The starting design is a nanobody that sits against helices and loop residues of its target, an ACB domain-containing protein.

Target sequence: MSAEAKFNKAVSIVGSLPKDGPVQPTQDDQLTFYGLYKQATVGDVTSKRPGMFDLAGKYKWDAWNKNQGMSKEDAQQAYVDALLEILKKHEDEGDSAQYIEQIQNA

Starting binder: QLQLVESGGGLVQAGGSMRLSCAASGSYKYRLDGWHRQAPGKQRELVAAISNTGTWYDDSVKGRFTISRDNTKNTVYLQMNSLKVEDTAVYYCARTVAWGNTAKKYWGQGTQVTVSS

Predicted starting complex, target first:
């Protein structure tokens, strides 16, 4: 099973999580997903770090930059693993077990 | 859900000092805290800001005002020294919180600072 297929499923699941559901990513989780997504789809960050007044941009850049050197395939797998870790903590709640199965069978 | 409540304003004579406090109801790791002020008939302006990596001050207050925060109390402070009549304004604390691909800014209700000569 390719890391890319599982990655695409995981990205879809993260984007579809209900706002009122049992799985609520933290600020750290959201930044982890963003940074790994950019590493997996673009590779190493090459842009300049934003200043303090571009708050979302600054922390997004930092989350991407910390993955520098990671291959796109490894970033895909890391993204999947990060989502699975969150879902497994809530396996008995909402749709989490279904999401885990979807990722594993992708 | 994030609420900001200012306190510490009031009347002070020129040359005096005052400390404003801003208590926040929620804790956010990735944030920018700031103090703005709005004098009568003027637009609201940023006075000071603090993040995990540094501080910023408007030129009109450098050397006189100090922004700080206590993360254990989730409180942001503005120490105002050598106050001038032109510092008279309503002071607002603000917090910008990074969340996913966006940032959201929250405002307090404001606290009046009046500097008399």
């Amino acid at each position: 099973m390719s890391a890319e297929a599982k990655f695409n499923k995981a990205v879809s699941i993260v984007g579809s999580l209900p706002k009122d559901g049992p799985v609520q990513p933290t600020q750290d989780d959201q930044l982890t997903f963003y940074g790994l997504y950019k590493q997996a789809t673009v590779g190493d960050v090459t842009s300049k770090r934003p200043g303090m007044f571009d708050l979302a941009g600054k922390y997004k850049w930092d989350a991407w930059n910390k993955n520098q050197g990671m291959s796109k395939e490894d970033a895909q797998q890391a993204y999947v693993d990060a989502l699975l870790e969150i879902l497994k903590k809530h396996e008995d709640e909402g749709d989490s077990a279904q999401y885990i199965e979807q990722i594993q069978n992708a | 859900q994030l609420q900001l409540v200012e306190s510490g304003g009031g009347l002070v004579q020129a040359g005096g000092s005052m400390r404003l406090s801003c208590a926040a109801s929620g804790s956010y790791k990735y944030r920018l805290d700031g103090w703005h002020r709005q004098a009568p008939g003027k637009q609201r302006e940023l006075v000071a800001a603090i993040s995990n990596t540094g501080t910023w001050y408007d030129d009109s207050v450098k050397g006189r005002f100090t922004i700080s925060r206590d993360n254990t109390k989730n409180t942001v402070y503005l120490q105002m020294n050598s106050l001038k009549v032109e510092d008279t304004a309503v002071y607002y604390c603000a917090r910008t919180v990074a969340w996913g691909n966006t940032a959201k800014k929250y405002w307090g209700q404001g606290t009046q600072v009046t500097v008399s000569s």

All structures and changes in binding described here are computed, and none has been checked by experiment. Residues are numbered sequentially along each chain, without an antibody numbering scheme.

In the binder's CDR1, Lys29 forms a salt bridge with target Asp28, and Tyr30 lies against the helices. From CDR3, Thr96, Ala98 and Trp99 together cover target Gln27, Leu55 and Ala56. Binder Leu32, Leu46 and Trp56 gather around Phe53 in a target loop. Each step changes the baseline, meaning the best binder so far.

## Step 1: Trp56

Methionine in place of Trp56 is predicted to be damaging. The CDR2 tryptophan rests on target Phe53, and a flexible chain may replace that ring contact poorly, though the variant has no reliable pose to show it.

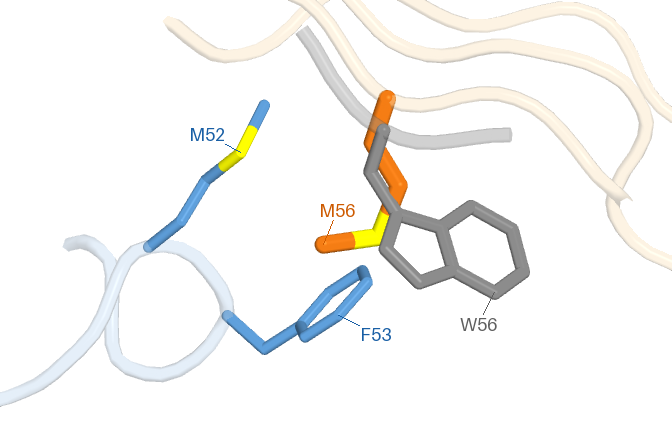
Methionine (orange) in place of Trp56 (gray), with target Met52 and Phe53 in blue. These views use one predicted model apiece and draw its polar contacts as dashes; a bond that most other predictions lack is treated as absent in the text.

## Step 2: Ala98

Glycine in place of Ala98 ranks worse. The alanine touches target Leu55 and Ala56 and hydrogen-bonds through backbone to Gln27. The variant's placement is uncertain, but losing the methyl group plausibly costs packing and loosens CDR3.

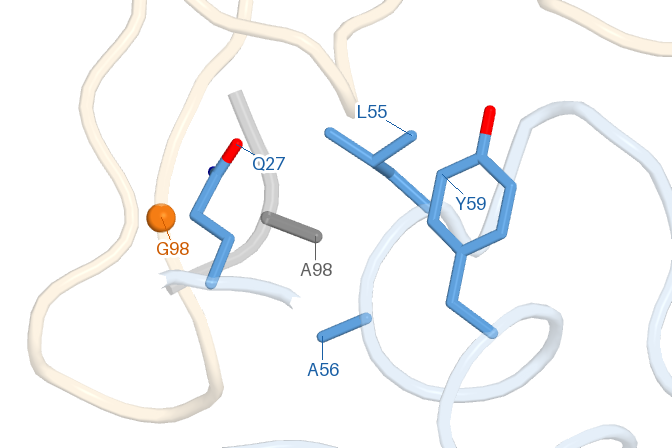
Glycine in place of Ala98, near target Gln27, Leu55, Ala56 and Tyr59.

## Step 3: Tyr30

Valine in place of Tyr30 is expected to hurt. The tyrosine spans target Gln27, Asp28, Leu31 and Tyr59 and hydrogen-bonds to Asp28. Valine lacks both the reach and the hydroxyl, although its own contacts cannot be modelled with confidence.

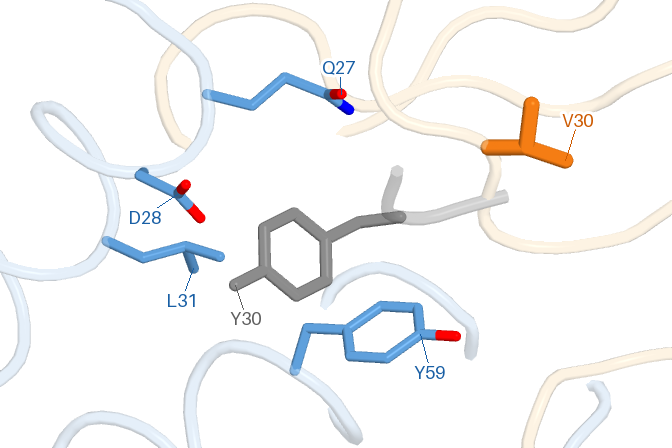
Valine in place of Tyr30, laid onto the earlier pose beside target Gln27, Asp28, Leu31 and Tyr59.

## Step 4: Gly100

Tyrosine in place of Gly100 is predicted to be tolerated, with no gain, and is not kept. This CDR3 glycine only grazes target Gln30 and Lys60. Without a dependable pose, the ring's position remains unknown.

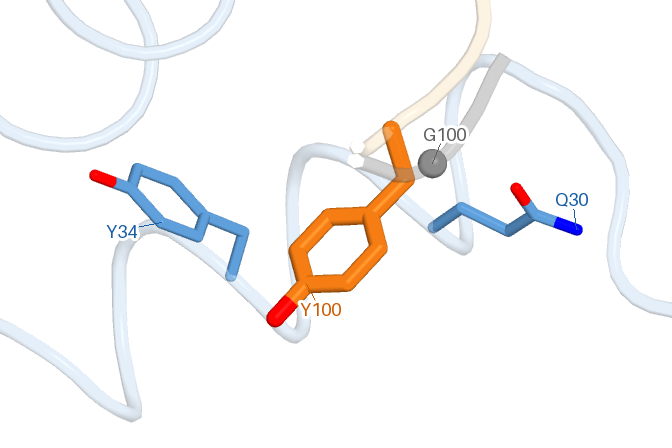
Tyrosine in place of Gly100, with target Gln30 and Tyr34.

## Step 5: Thr96

With valine in place of Thr96, predicted binding is reduced. The threonine leans on target Leu55. Valine is similar in shape, so the hydroxyl may matter, but the variant's pose is uncertain and the contacts do not explain the loss.

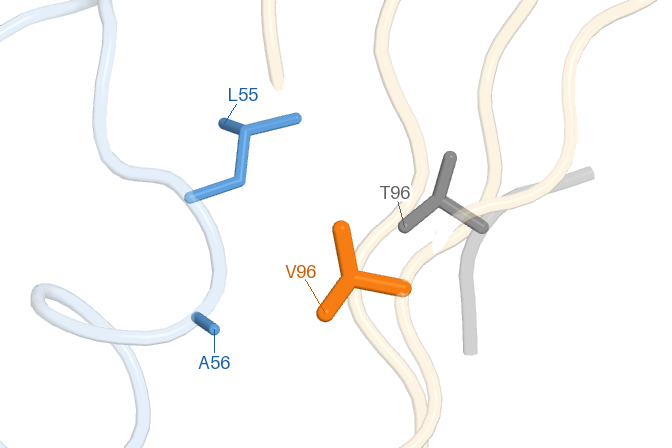
Valine in place of Thr96, beside target Leu55 and Ala56.

## Step 6: Ala98

Leucine in place of Ala98 ranks better and becomes the baseline. It keeps the backbone hydrogen bond to target Gln27 and the contact with Ala56, while trading Leu55 for Leu31. Binder Leu32 also shifts from target Leu55 to Met52. Given the result with glycine, a larger nonpolar side chain seems to fill this space between helices better.

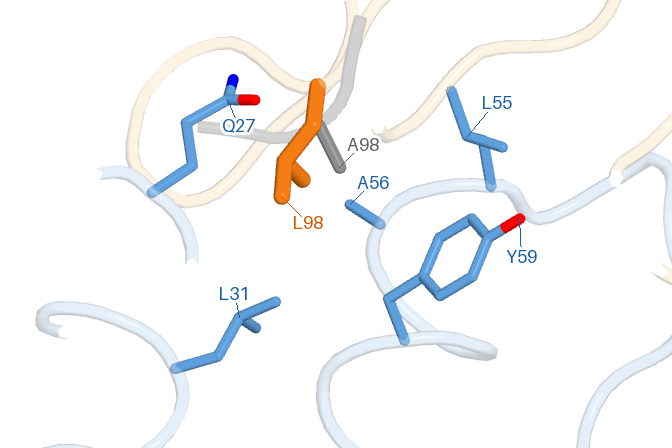
Leucine in place of Ala98, among target Gln27, Leu31, Leu55, Ala56 and Tyr59.

## Step 7: Thr53

Aspartate in place of Thr53 is predicted to be advantageous and is carried forward. The CDR2 threonine hydrogen-bonds to target Lys58, whereas aspartate lies against that lysine and forms salt bridges with both it and Arg49. Matching this positive patch probably outweighs the packing lost between binder Lys29 and target Asp28.

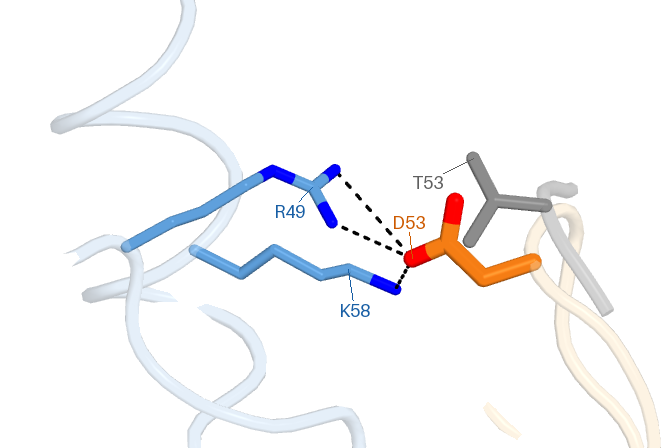
Aspartate in place of Thr53, with target Arg49 and Lys58.

## Step 8: Trp56

Phenylalanine in place of Trp56 scores about level with the baseline, so tryptophan stays. Either ring meets target Phe53. Since methionine fares worse, aromatic character appears to matter more than ring size.

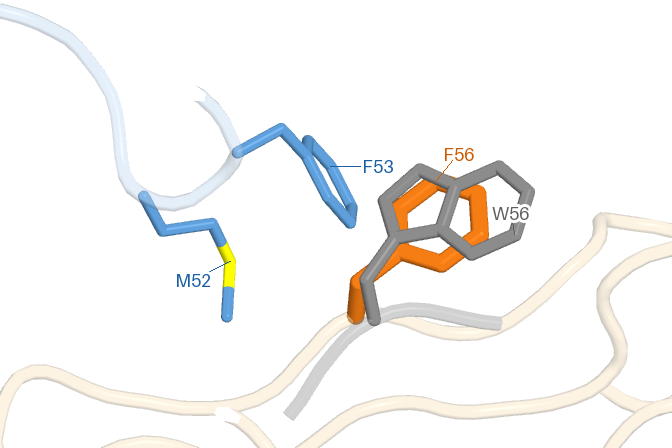
Phenylalanine in place of Trp56, near target Met52 and Phe53.

## Step 9: Leu32

Valine in place of Leu32 scores far below the baseline. The shorter CDR1 side chain touches target Met52 but loses Phe53, and a new hydrogen bond from binder Ser51 to target Lys58 does not compensate. Leucine's extra length is probably needed to reach the ring.

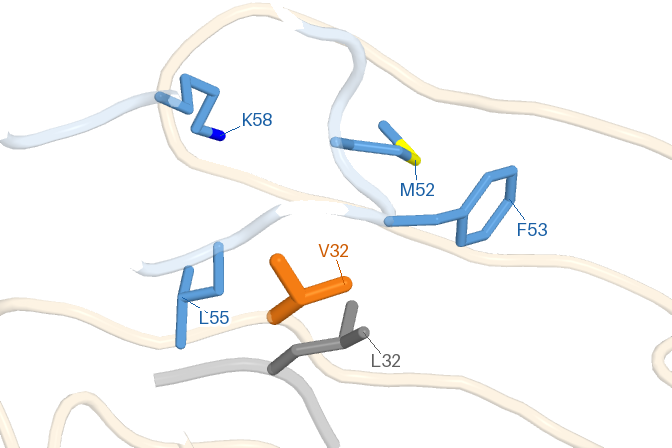
Valine in place of Leu32, with target Met52, Phe53, Leu55 and Lys58.

## Step 10: Arg31

Proline in place of Arg31 is predicted to be severely damaging. The arginine only brushes target Leu55 and Tyr59, and proline makes no lasting contact. Binder Leu32 and Leu98 gain packing, but neighbouring Tyr30 loses its packing against target Gln27 and Asp28. Proline's constrained backbone may reshape CDR1 and displace the tyrosine.

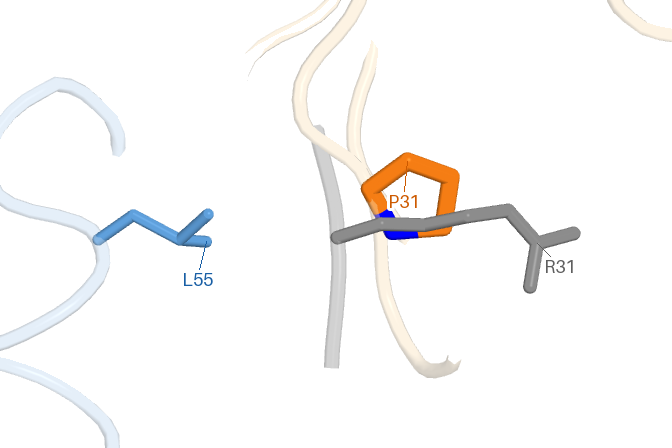
Proline in place of Arg31, near target Leu55.

## Step 11: Tyr30

Isoleucine in place of Tyr30 ranks far worse. It retains target Gln27 and Tyr59 and adds Leu55, but gives up Leu31 and Asp28, including the hydrogen bond. Nonpolar bulk alone seems a poor substitute for a long ring with a polar tip.

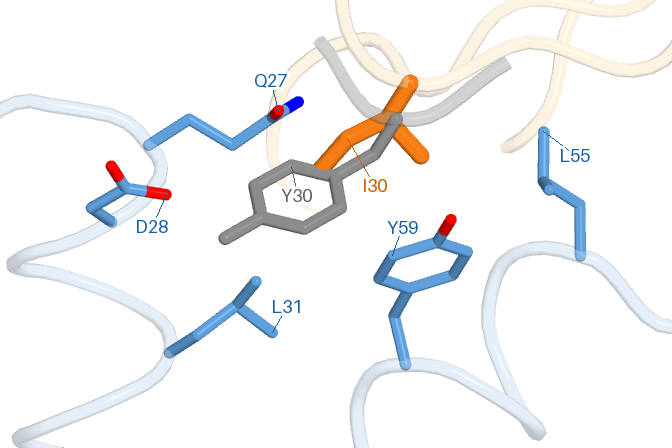
Isoleucine in place of Tyr30, among target Gln27, Asp28, Leu31, Leu55 and Tyr59.

## Step 12: Asn101

Glutamate in place of Asn101 leaves predicted binding essentially unchanged and is not adopted. Both side chains merely skim target Ala56 and Lys60 from CDR3. No salt bridge forms with the lysine, which may be why the charge adds nothing.

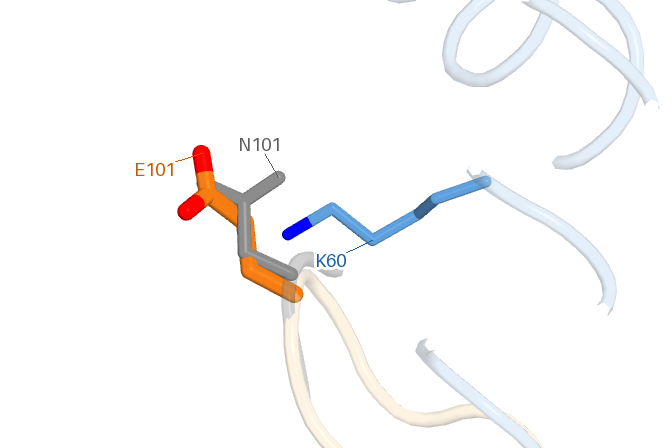
Glutamate in place of Asn101, near target Lys60.

## Step 13: Tyr30

Alanine in place of Tyr30 is expected to hurt badly. Only the contact with target Tyr59 survives, while those with Gln27, Asp28 and Leu31 disappear. As with valine and isoleucine, the likely cost is the loss of both ring and hydroxyl.

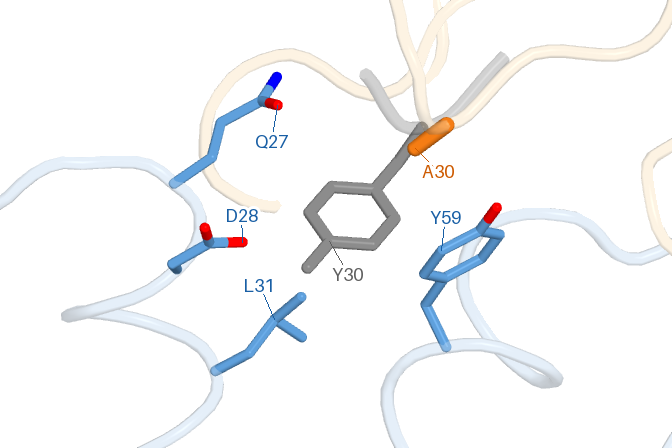
Alanine in place of Tyr30, with target Gln27, Asp28, Leu31 and Tyr59.

## Step 14: Ser51

With arginine in place of Ser51, predicted binding is sharply reduced. The CDR2 serine scarcely reaches target Met52 and Lys58. Arginine presses against both, along with Leu55 and Tyr59, and hydrogen-bonds to the Met52 backbone. However, it brings positive charge close to target Lys58, while binder Ala49 and Asp53 lose their packing on target Phe53 and Lys58, respectively. Repulsion and crowding probably outweigh the added contacts.

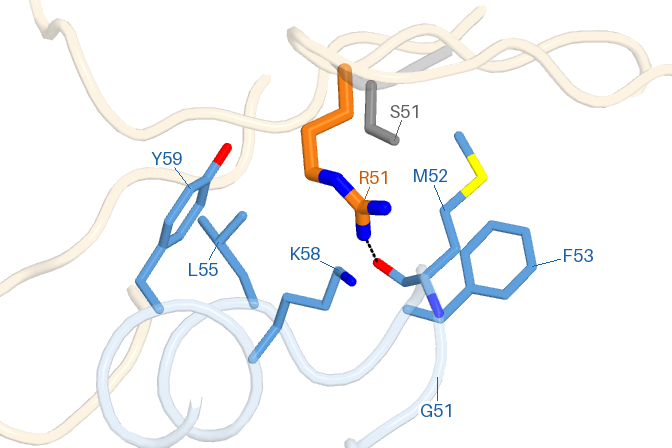
Arginine in place of Ser51, among target Met52, Phe53, Leu55, Lys58 and Tyr59.

## Step 15: Asn101

Leucine in place of Asn101 scores above the baseline and is kept. Where asparagine hardly engages, leucine settles against target Leu31, Tyr34 and Lys60. This surface, perhaps including the lysine's hydrocarbon stem, appears to reward nonpolar packing more than the charge glutamate offers.

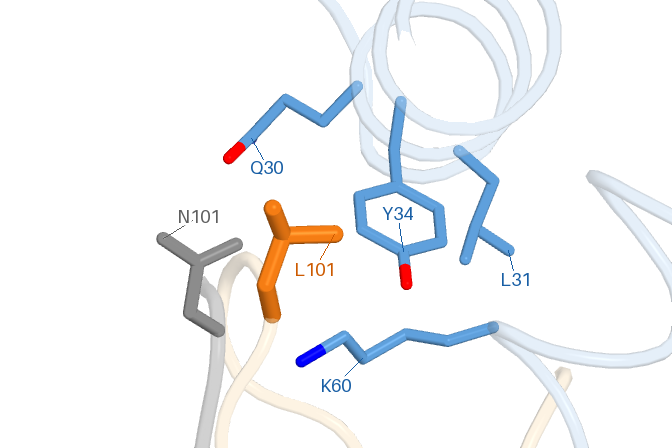
Leucine in place of Asn101, with target Gln30, Leu31, Tyr34 and Lys60.

## Step 16: Leu98

Arginine in place of Leu98 ranks much worse, so leucine remains. Arginine keeps target Gln27 and Leu31, exchanges Ala56 for Tyr59 and forms a salt bridge with Asp28, while binder Leu101 picks up target Gln30. Yet binder Lys29 loses its own bridge to that aspartate, and Tyr30 loses both its hydrogen bond and its packing on target Gln27. The new charge seems to compete for a partner that CDR1 already holds.

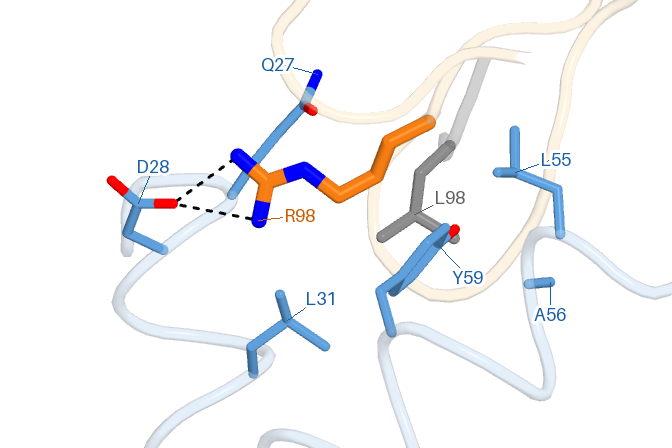
Arginine in place of Leu98, among target Gln27, Asp28, Leu31, Ala56 and Tyr59.

## The resulting design

The best design carries aspartate in place of Thr53 and leucine in place of both Ala98 and Asn101. It ranks far better than the start, and its interface is predicted with confidence.

Final binder: QLQLVESGGGLVQAGGSMRLSCAASGSYKYRLDGWHRQAPGKQRELVAAISNDGTWYDDSVKGRFTISRDNTKNTVYLQMNSLKVEDTAVYYCARTVLWGLTAKKYWGQGTQVTVSS

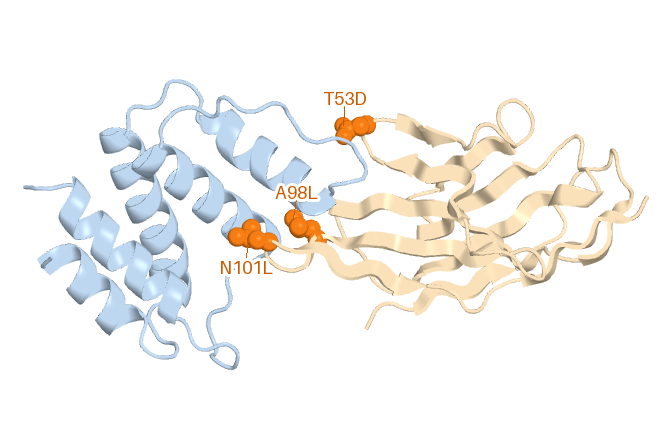
The final complex, with the target pale blue, the binder pale orange and the changed side chains as orange spheres.

## What the target wants

Along the target's helices, the predictions favor tyrosine at binder position 30, sharing target Asp28 with binder Lys29. They also favor leucines at 98 and 101, both against target Leu31, and threonine over valine at 96. Target Phe53 is best served by leucine at binder position 32 and an aromatic ring at 56. Target Arg49 and Lys58 call for a negative charge, supplied by aspartate at 53.

The predictions argue against smaller side chains at 30, 32 or 98, proline at 31, and arginine at 51 or 98. They favor added contacts that suit the local chemistry and leave the existing salt bridges and aromatic packing intact.